A leucine at the very end of the chain marks one edge of this site on a eukaryotic E2 ubiquitin-conjugating enzyme. From there the surface runs across several strands to loops bearing acidic side chains.

Target sequence: MAASQASLLLQKQLKDLCKRPVDGFSAGLVDETNVFKWNVTIMGPPDTLYDGGFFNASMSFPSNYPQSPPTVKFTSEMWHPNVYEDGTVCISILHPPGEDPNGYEHASERWSPVHTVESIVLSIISMLSSPNDESPANVDAAKEWRETRDEFRRKVRRCVRRSQEML

The starting binder is a helical miniprotein of 77 residues: EEVLTPAQAEERFRRMMRRIARRFDYEDADLDEVEGLVDELERFAARYLTSPFLLRLARIVIRHMRRKIRERRRARQ

The two are predicted to dock like this:
């Protein structure tokens, strides 16, 4: 049976990451027979509230990858404006192309077939460094980020400790 | 020489990581002791881990901890 385009591309990306590791995360398959489901451990970026954390996430790829983005979901507890309470990551590059109220900039920042596992995870690391509270997935976390930063910090530091305990 | 299944090696590796994190969490942590635990983790990973994912995870944990130890040593000077 011939492998699909999506499967071949994902196998190449896995091989590339094994040959040339990227600092800040480790990625692999949940099940070696299924290239469409990955696990990732993301190190909390240094000099952020997430520093010291080792956060687990899953990536689920659609059969028409790279035309459609994967879904990325933290399986470790995460408190962040751009992460739903169920762990689902909500950033622009994971949103399918479509109409954008601002038009010109959001179109360039939405999903594009050129994104890879590496570029997606690096974007998530960037998200951890720079929360975007303008269109939050977690309204309570966004409010704390804006208005009660100490409370936000306390909840994030609890997530960090739990990620170390669950590691 | 101990023989470990891949699952046993993974579990022990994760326990070693948790121990390092807990020992480093103390403000007055013995940094030579923590560094020794990181060195032990490195040797364990090289000898017993076969998963490319876990080997890469070991690399990022070890580099992270060595950086944090250096930072704290400088701060204590």
């Amino acid at each position: 049976m011939a492998a699909s385009q999506a499967s071949l591309l994902l196998q190449k990306q896995l091989k590339d990451l094994c040959k040339r590791p990227v600092d800040g995360f480790s990625a692999g398959l949940v099940d070696e027979t299924n290239v469409f489901k990955w696990n990732v451990t993301i190190m909390g970026p240094p000099d952020t509230l997430y520093d010291g954390g080792f956060f687990n996430a899953s990536m689920s790829f659609p059969s028409n990858y790279p035309q459609s983005p994967p879904t990325v979901k933290f399986t470790s507890e995460m408190w962040h404006p751009n992460v739903y309470e169920d762990g689902t990551v909500c950033i622009s590059i994971l949103h399918p192309p479509g109409e954008d109220p601002n038009g010109y900039e959001h179109a360039s920042e939405r999903w594009s077939p050129v994104h890879t596992v590496e570029s997606i995870v690096l974007s998530i690391i960037s998200m951890l460094s720079s929360p975007n509270d303008e269109s939050p997935a977690n309204v309570d976390a966004a409010k704390e980020w804006r208005e009660t930063r100490d409370e936000f910090r306390r909840k994030v530091r609890r997530c960090v400790r739990r990620s170390q305990e669950m590691l | 020489e101990e023989v470990l299944t891949p699952a046993q090696a993974e579990e022990r590796f994760r326990r070693m990581m948790r121990r390092i994190a807990r020992r480093f969490d103390y403000e007055d942590a013995d940094l030579d002791e923590v560094e020794g635990l990181v060195d032990e983790l490195e040797r364990f990973a090289a000898r017993y881990l076969t998963s490319p994912f876990l080997l890469r995870l070991a690399r990022i944990v070890i580099r992270h901890m060595r950086r944090k130890i250096r930072e704290r040593r400088r701060a204590r000077q």

All structures here are predicted, and every outcome is computed from them rather than measured. Each design edits the best one so far, called the template.

At the start, the binder's first helix meets that terminal leucine, target L167, through R14, M17 and R18. Its third helix crosses the strands and forms salt bridges with target D23 and D51.

What does R56L do in the binder's third helix?

Result: It scores below the template. Leucine rests against target P21 and S26 as arginine does, and binder R59 gains a contact with P21. The contacts do not explain the drop, though leucine gives up any capacity for side-chain hydrogen bonding.

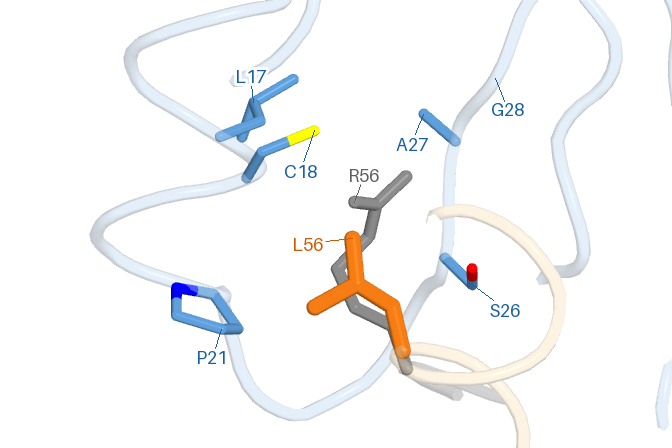
Binder edit R56L, with the old side chain in gray, the new one in orange and target residues, including P21 and S26, in blue. Dashes in these pictures mark polar contacts in a single prediction; a bond that most other predictions lack is treated as absent in the text.

How do M17L and D25E fare together in the first helix?

Result: The pair scores far below the template. Beforehand, binder M17 touches target L167 and binder D25 has no steady partner. Afterwards, the binder cannot be placed reliably. Both edits are chemically mild, and their effects cannot be separated.

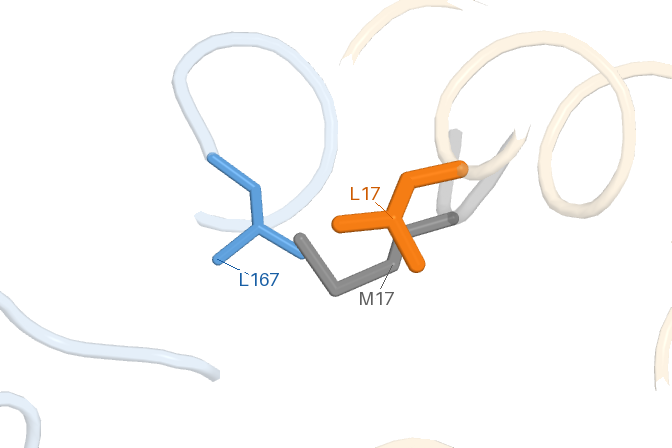
Binder edit M17L beside target L167.

What follows from R18H, also in the first helix?

Result: The edit is predicted to be strongly deleterious. Binder R18 lies against target E165 and hydrogen-bonds to the backbone of L167, whereas histidine yields no dependable binding arrangement. The shorter side chain probably cannot match arginine's reach.

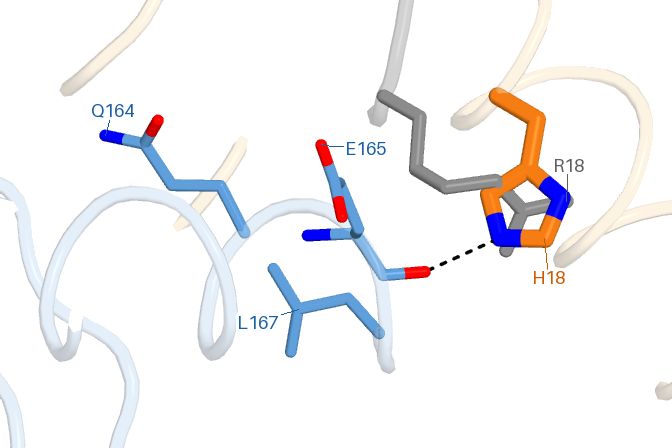
Binder edit R18H near target Q164, E165 and L167.

What if R18K is combined with L57D in the third helix?

Result: This design falls far below the template. Its position on the target becomes uncertain. Lysine keeps the charge of binder R18 but may miss its backbone hydrogen bond, while aspartate puts a charge where binder L57 covers target T41. Either could be responsible.

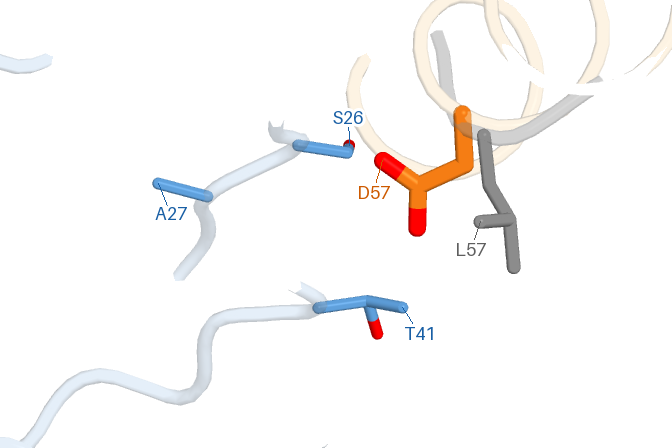
Binder edit L57D, laid onto the earlier design's pose, with target S26, A27 and T41.

How does the binder respond to R18F with R59K?

Result: The combination is predicted to be highly deleterious. No trustworthy complex emerges. Phenylalanine cannot donate the hydrogen bond that binder R18 gives target L167, and lysine may alter the salt bridge from binder R59 to target D23. Neither edit is tested alone.

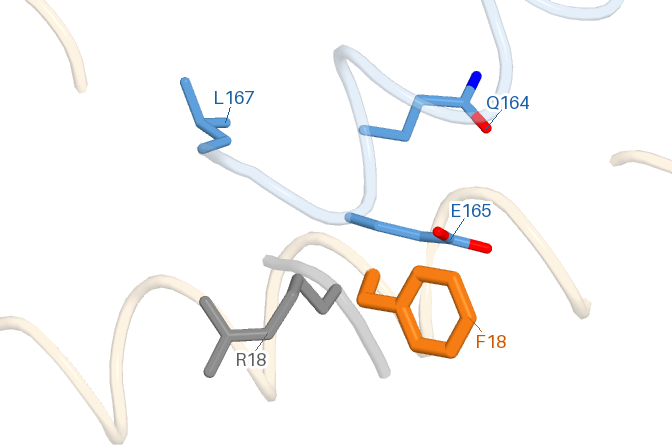
Binder edit R18F with target Q164, E165 and L167.

What happens with H64T, further along the third helix?

Result: It scores far below the template. Binder H64 sits against target M43 and F54, and with threonine the model finds no convincing placement. A short, beta-branched residue may cover this patch poorly or suit the helix less well.

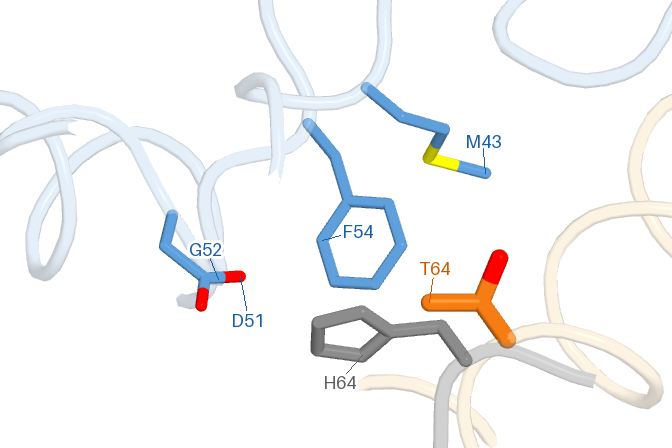
Binder edit H64T facing target M43, D51 and F54.

What is the effect of F53I, near the start of that helix?

Result: A large drop is predicted. Binder F53 spreads over target S26, A27 and G28, and its backbone hydrogen-bonds to S26. Isoleucine leaves the docking uncertain. Such small target residues plausibly offer a flat surface that fits a phenyl ring better than a branched chain.

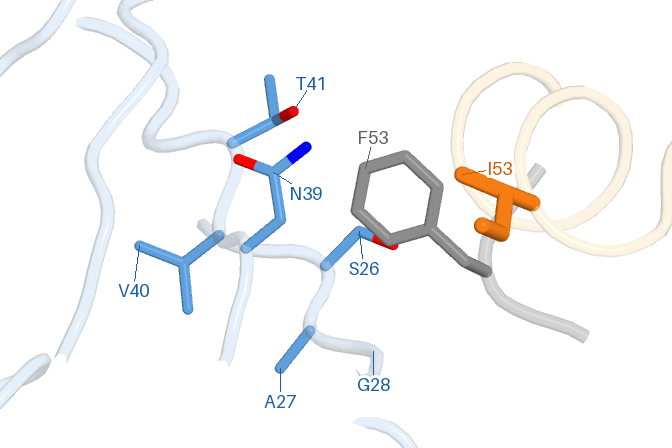
Binder edit F53I over target S26, A27, G28 and T41.

Where does I60M, in the middle of the third helix, leave the design?

Result: It scores above the template and is carried forward. Isoleucine touches only target F25, while methionine reaches G24, F25, S26, M43 and F54. Its longer, flexible chain appears to settle more fully into this largely nonpolar patch. Binder R18 also gains side-by-side contact with target L167, and binder R56 a hydrogen bond to target S26.

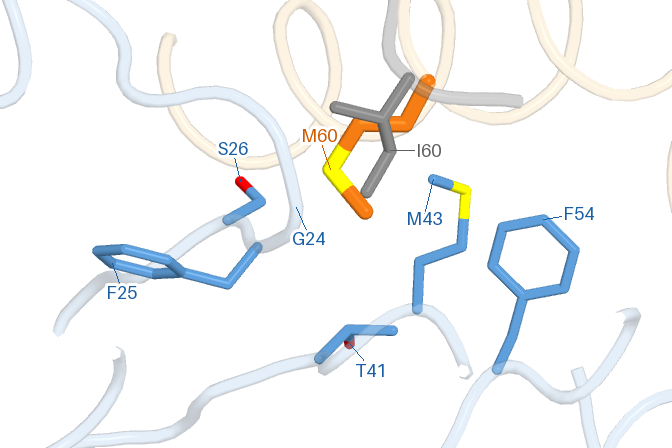
Binder edit I60M among target G24, F25, S26, M43 and F54.

On this template, what does R18L do?

Result: The design scores far lower. Leucine still touches target E165 but loses both the packing against L167 and the hydrogen bond to its backbone. Binder H64 also loses target F54. Together with R18H, this suggests that the target's chain end favors a long, positively charged hydrogen-bond donor.

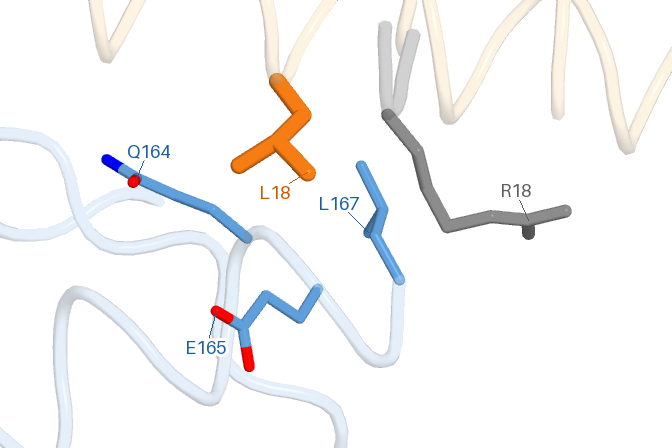
Binder edit R18L next to target Q164, E165 and L167.

How does R56H compare with the template?

Result: It is predicted to be beneficial and joins I60M in the template. Arginine hydrogen-bonds to target S26 and the backbone of A27. Histidine instead bonds to the backbone of V22 and F25 while nestling against P21 and S26. A compact polar group seems to suit this loop, offering bonds that leucine cannot. The gain comes despite lost packing between binder R18 and target L167, and between binder M60 and target F54.

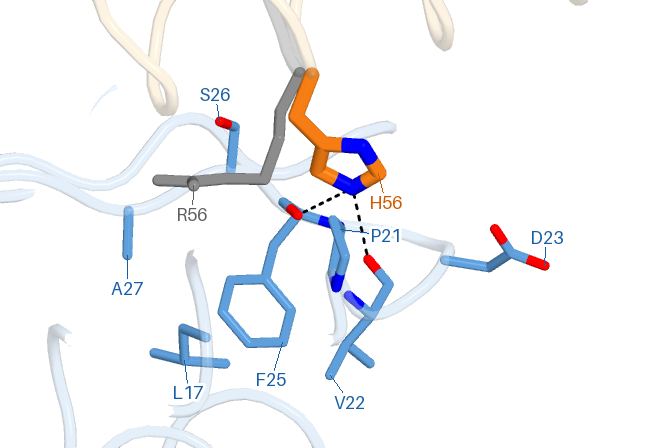
Binder edit R56H alongside target P21, V22, F25 and S26.

What comes of changing the aromatic ring with F53W?

Result: The design scores below the template. Tryptophan keeps the backbone hydrogen bond to target S26 and still covers A27 and G28, but loses phenylalanine's packing against S26 and T41. Shape apparently matters here as well as aromatic character.

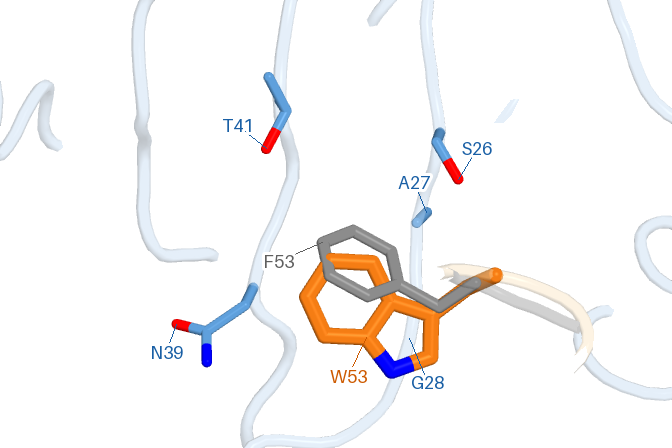
Binder edit F53W over target S26, A27, G28 and T41.

Does R63K in the third helix change anything?

Result: It is predicted to be neutral, and the template stays. Lysine forms a salt bridge with target D23 just as arginine does, so the two look interchangeable here.

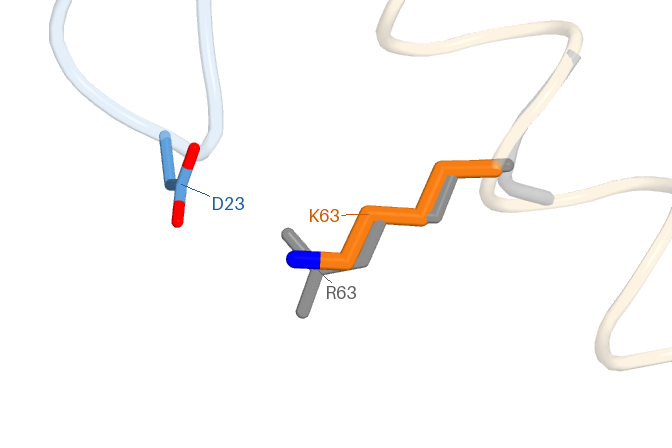
Binder edit R63K opposite target D23.

What about L37E in the second helix together with V61F in the third?

Result: The pair scores above the template, and both edits are kept. Binder position 37 has no steady target contact before or after. At binder position 61, valine touches target F54, while phenylalanine spans F54 and L167. The first helix also engages further: binder R18 regains its packing against target L167, binder D25 hydrogen-bonds to target Q164, and binder Y26 meets target R161. The larger ring offers a plausible explanation, but this design cannot assign credit to either edit.

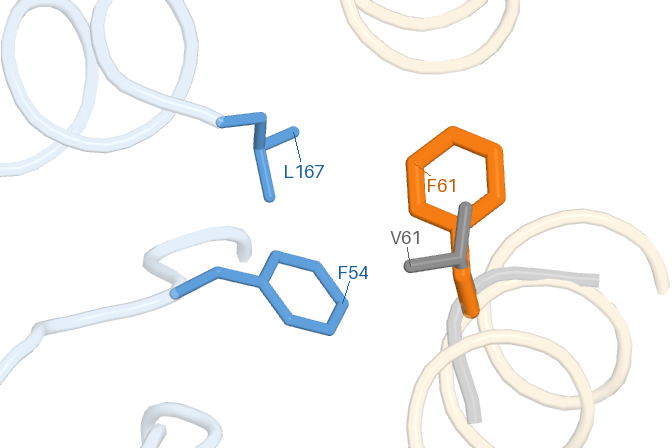
Binder edit V61F with target F54 and L167.

What happens when R63Q removes a positive charge?

Result: The design scores about level with the template and is not adopted. Glutamine loses the salt bridge to target D23 and finds no lasting replacement. That bridge therefore seems to contribute little, as is common for ion pairs exposed to water.

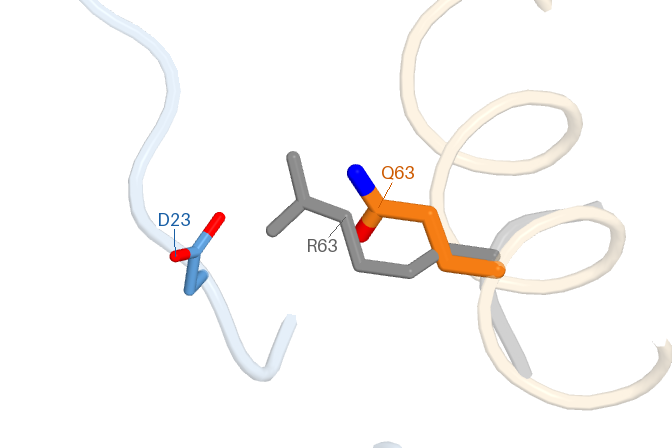
Binder edit R63Q near target D23.

How do F53I and L57A behave in combination?

Result: They are predicted to be strongly deleterious. Isoleucine keeps the backbone hydrogen bond to target S26 and picks up C18, but no longer lies against S26 or T41. Alanine also loses target T41 and only grazes S26, while binder F61 loses target L167. Thinner coverage of the strands is a likely cause, although F53I alone is already damaging on the starting design, so the cost of L57A is unknown.

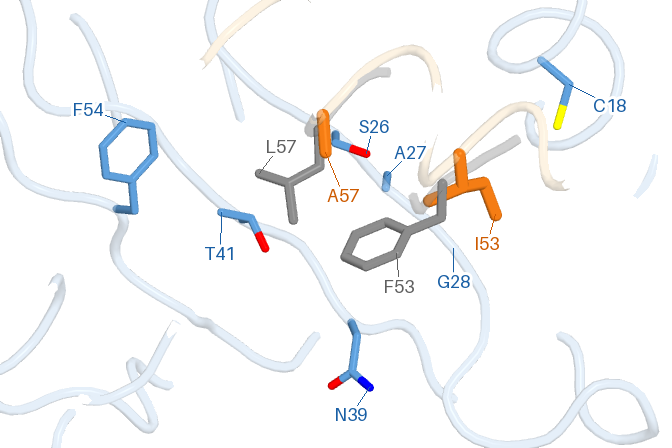
Binder edits F53I and L57A with target C18, S26, A27, G28 and T41.

Where does H56Q with R63K land?

Result: It scores about the same as the template, which is retained. Glutamine reproduces histidine's hydrogen bonds to the backbone of target V22 and F25, along with its contacts to P21 and S26. Lysine keeps the bridge to target D23. Binder D25, Y26 and F53 lose their respective contacts with target Q164, R161 and T41, at no evident net cost.

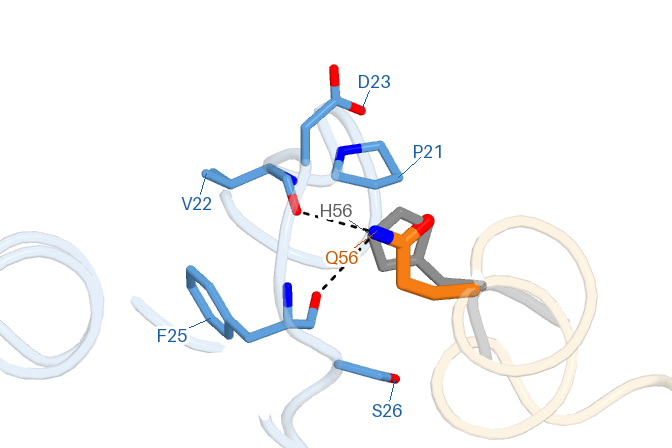
Binder edit H56Q beside target P21, V22, F25 and S26.

What does H64A do to the current template?

Result: The edit is predicted to be neutral and is not kept. Histidine leans on target F54, whereas alanine merely brushes M43, so the ring appears dispensable here. The contrast with H64T may reflect alanine's greater helix preference, or the support now supplied by binder M60 and F61. The templates differ, so the cause remains open.

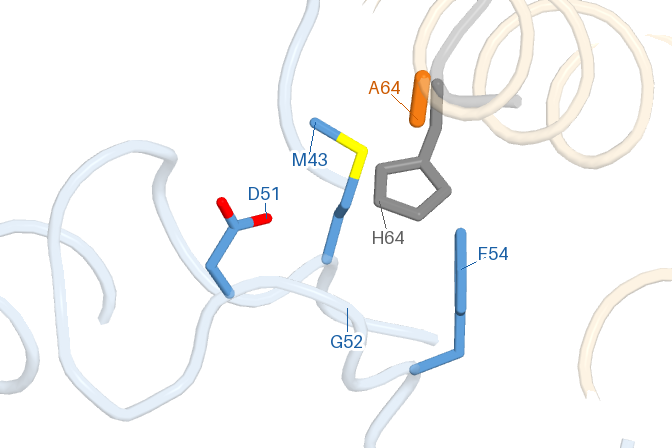
Binder edit H64A facing target M43, D51 and F54.

The best design carries L37E, R56H, I60M and V61F. It scores far above the start, and its interface is predicted with confidence.

Final sequence: EEVLTPAQAEERFRRMMRRIARRFDYEDADLDEVEGEVDELERFAARYLTSPFLLHLARMFIRHMRRKIRERRRARQ

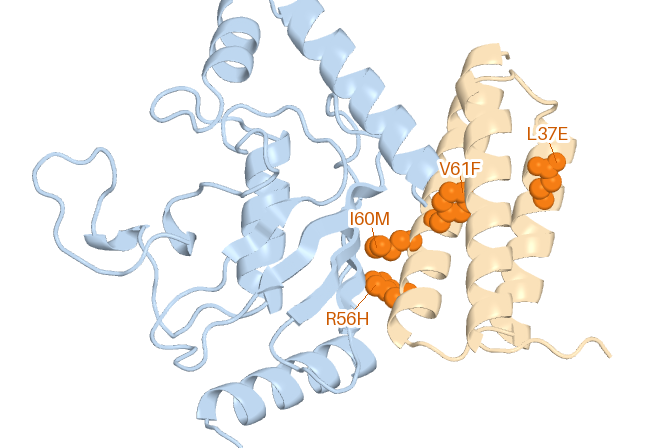
The whole final complex, with the target in pale blue, the binder in pale orange and the side chains that differ from the start as orange spheres.

The predictions favor a binder that covers the target's strands with well-fitted nonpolar side chains. That means phenylalanine at binder position 53 over target S26 to G28, and methionine at binder position 60 against target G24 to S26. Binder L57 on target T41 and binder F61 between target F54 and L167 fit this pattern, though the evidence for both comes from paired edits.

They also favor hydrogen bonds to the target's backbone on either side of this patch. Arginine at binder position 18 reaches target L167, and histidine at binder position 56, or apparently glutamine, reaches target V22 and F25. Binder position 63 tolerates losing its charge, and position 64 accepts alanine in the final design.

The binder edits to avoid, by these predictions, are replacing R18, putting isoleucine or tryptophan at 53, putting leucine at 56 and, at least in the starting design, putting threonine at 64.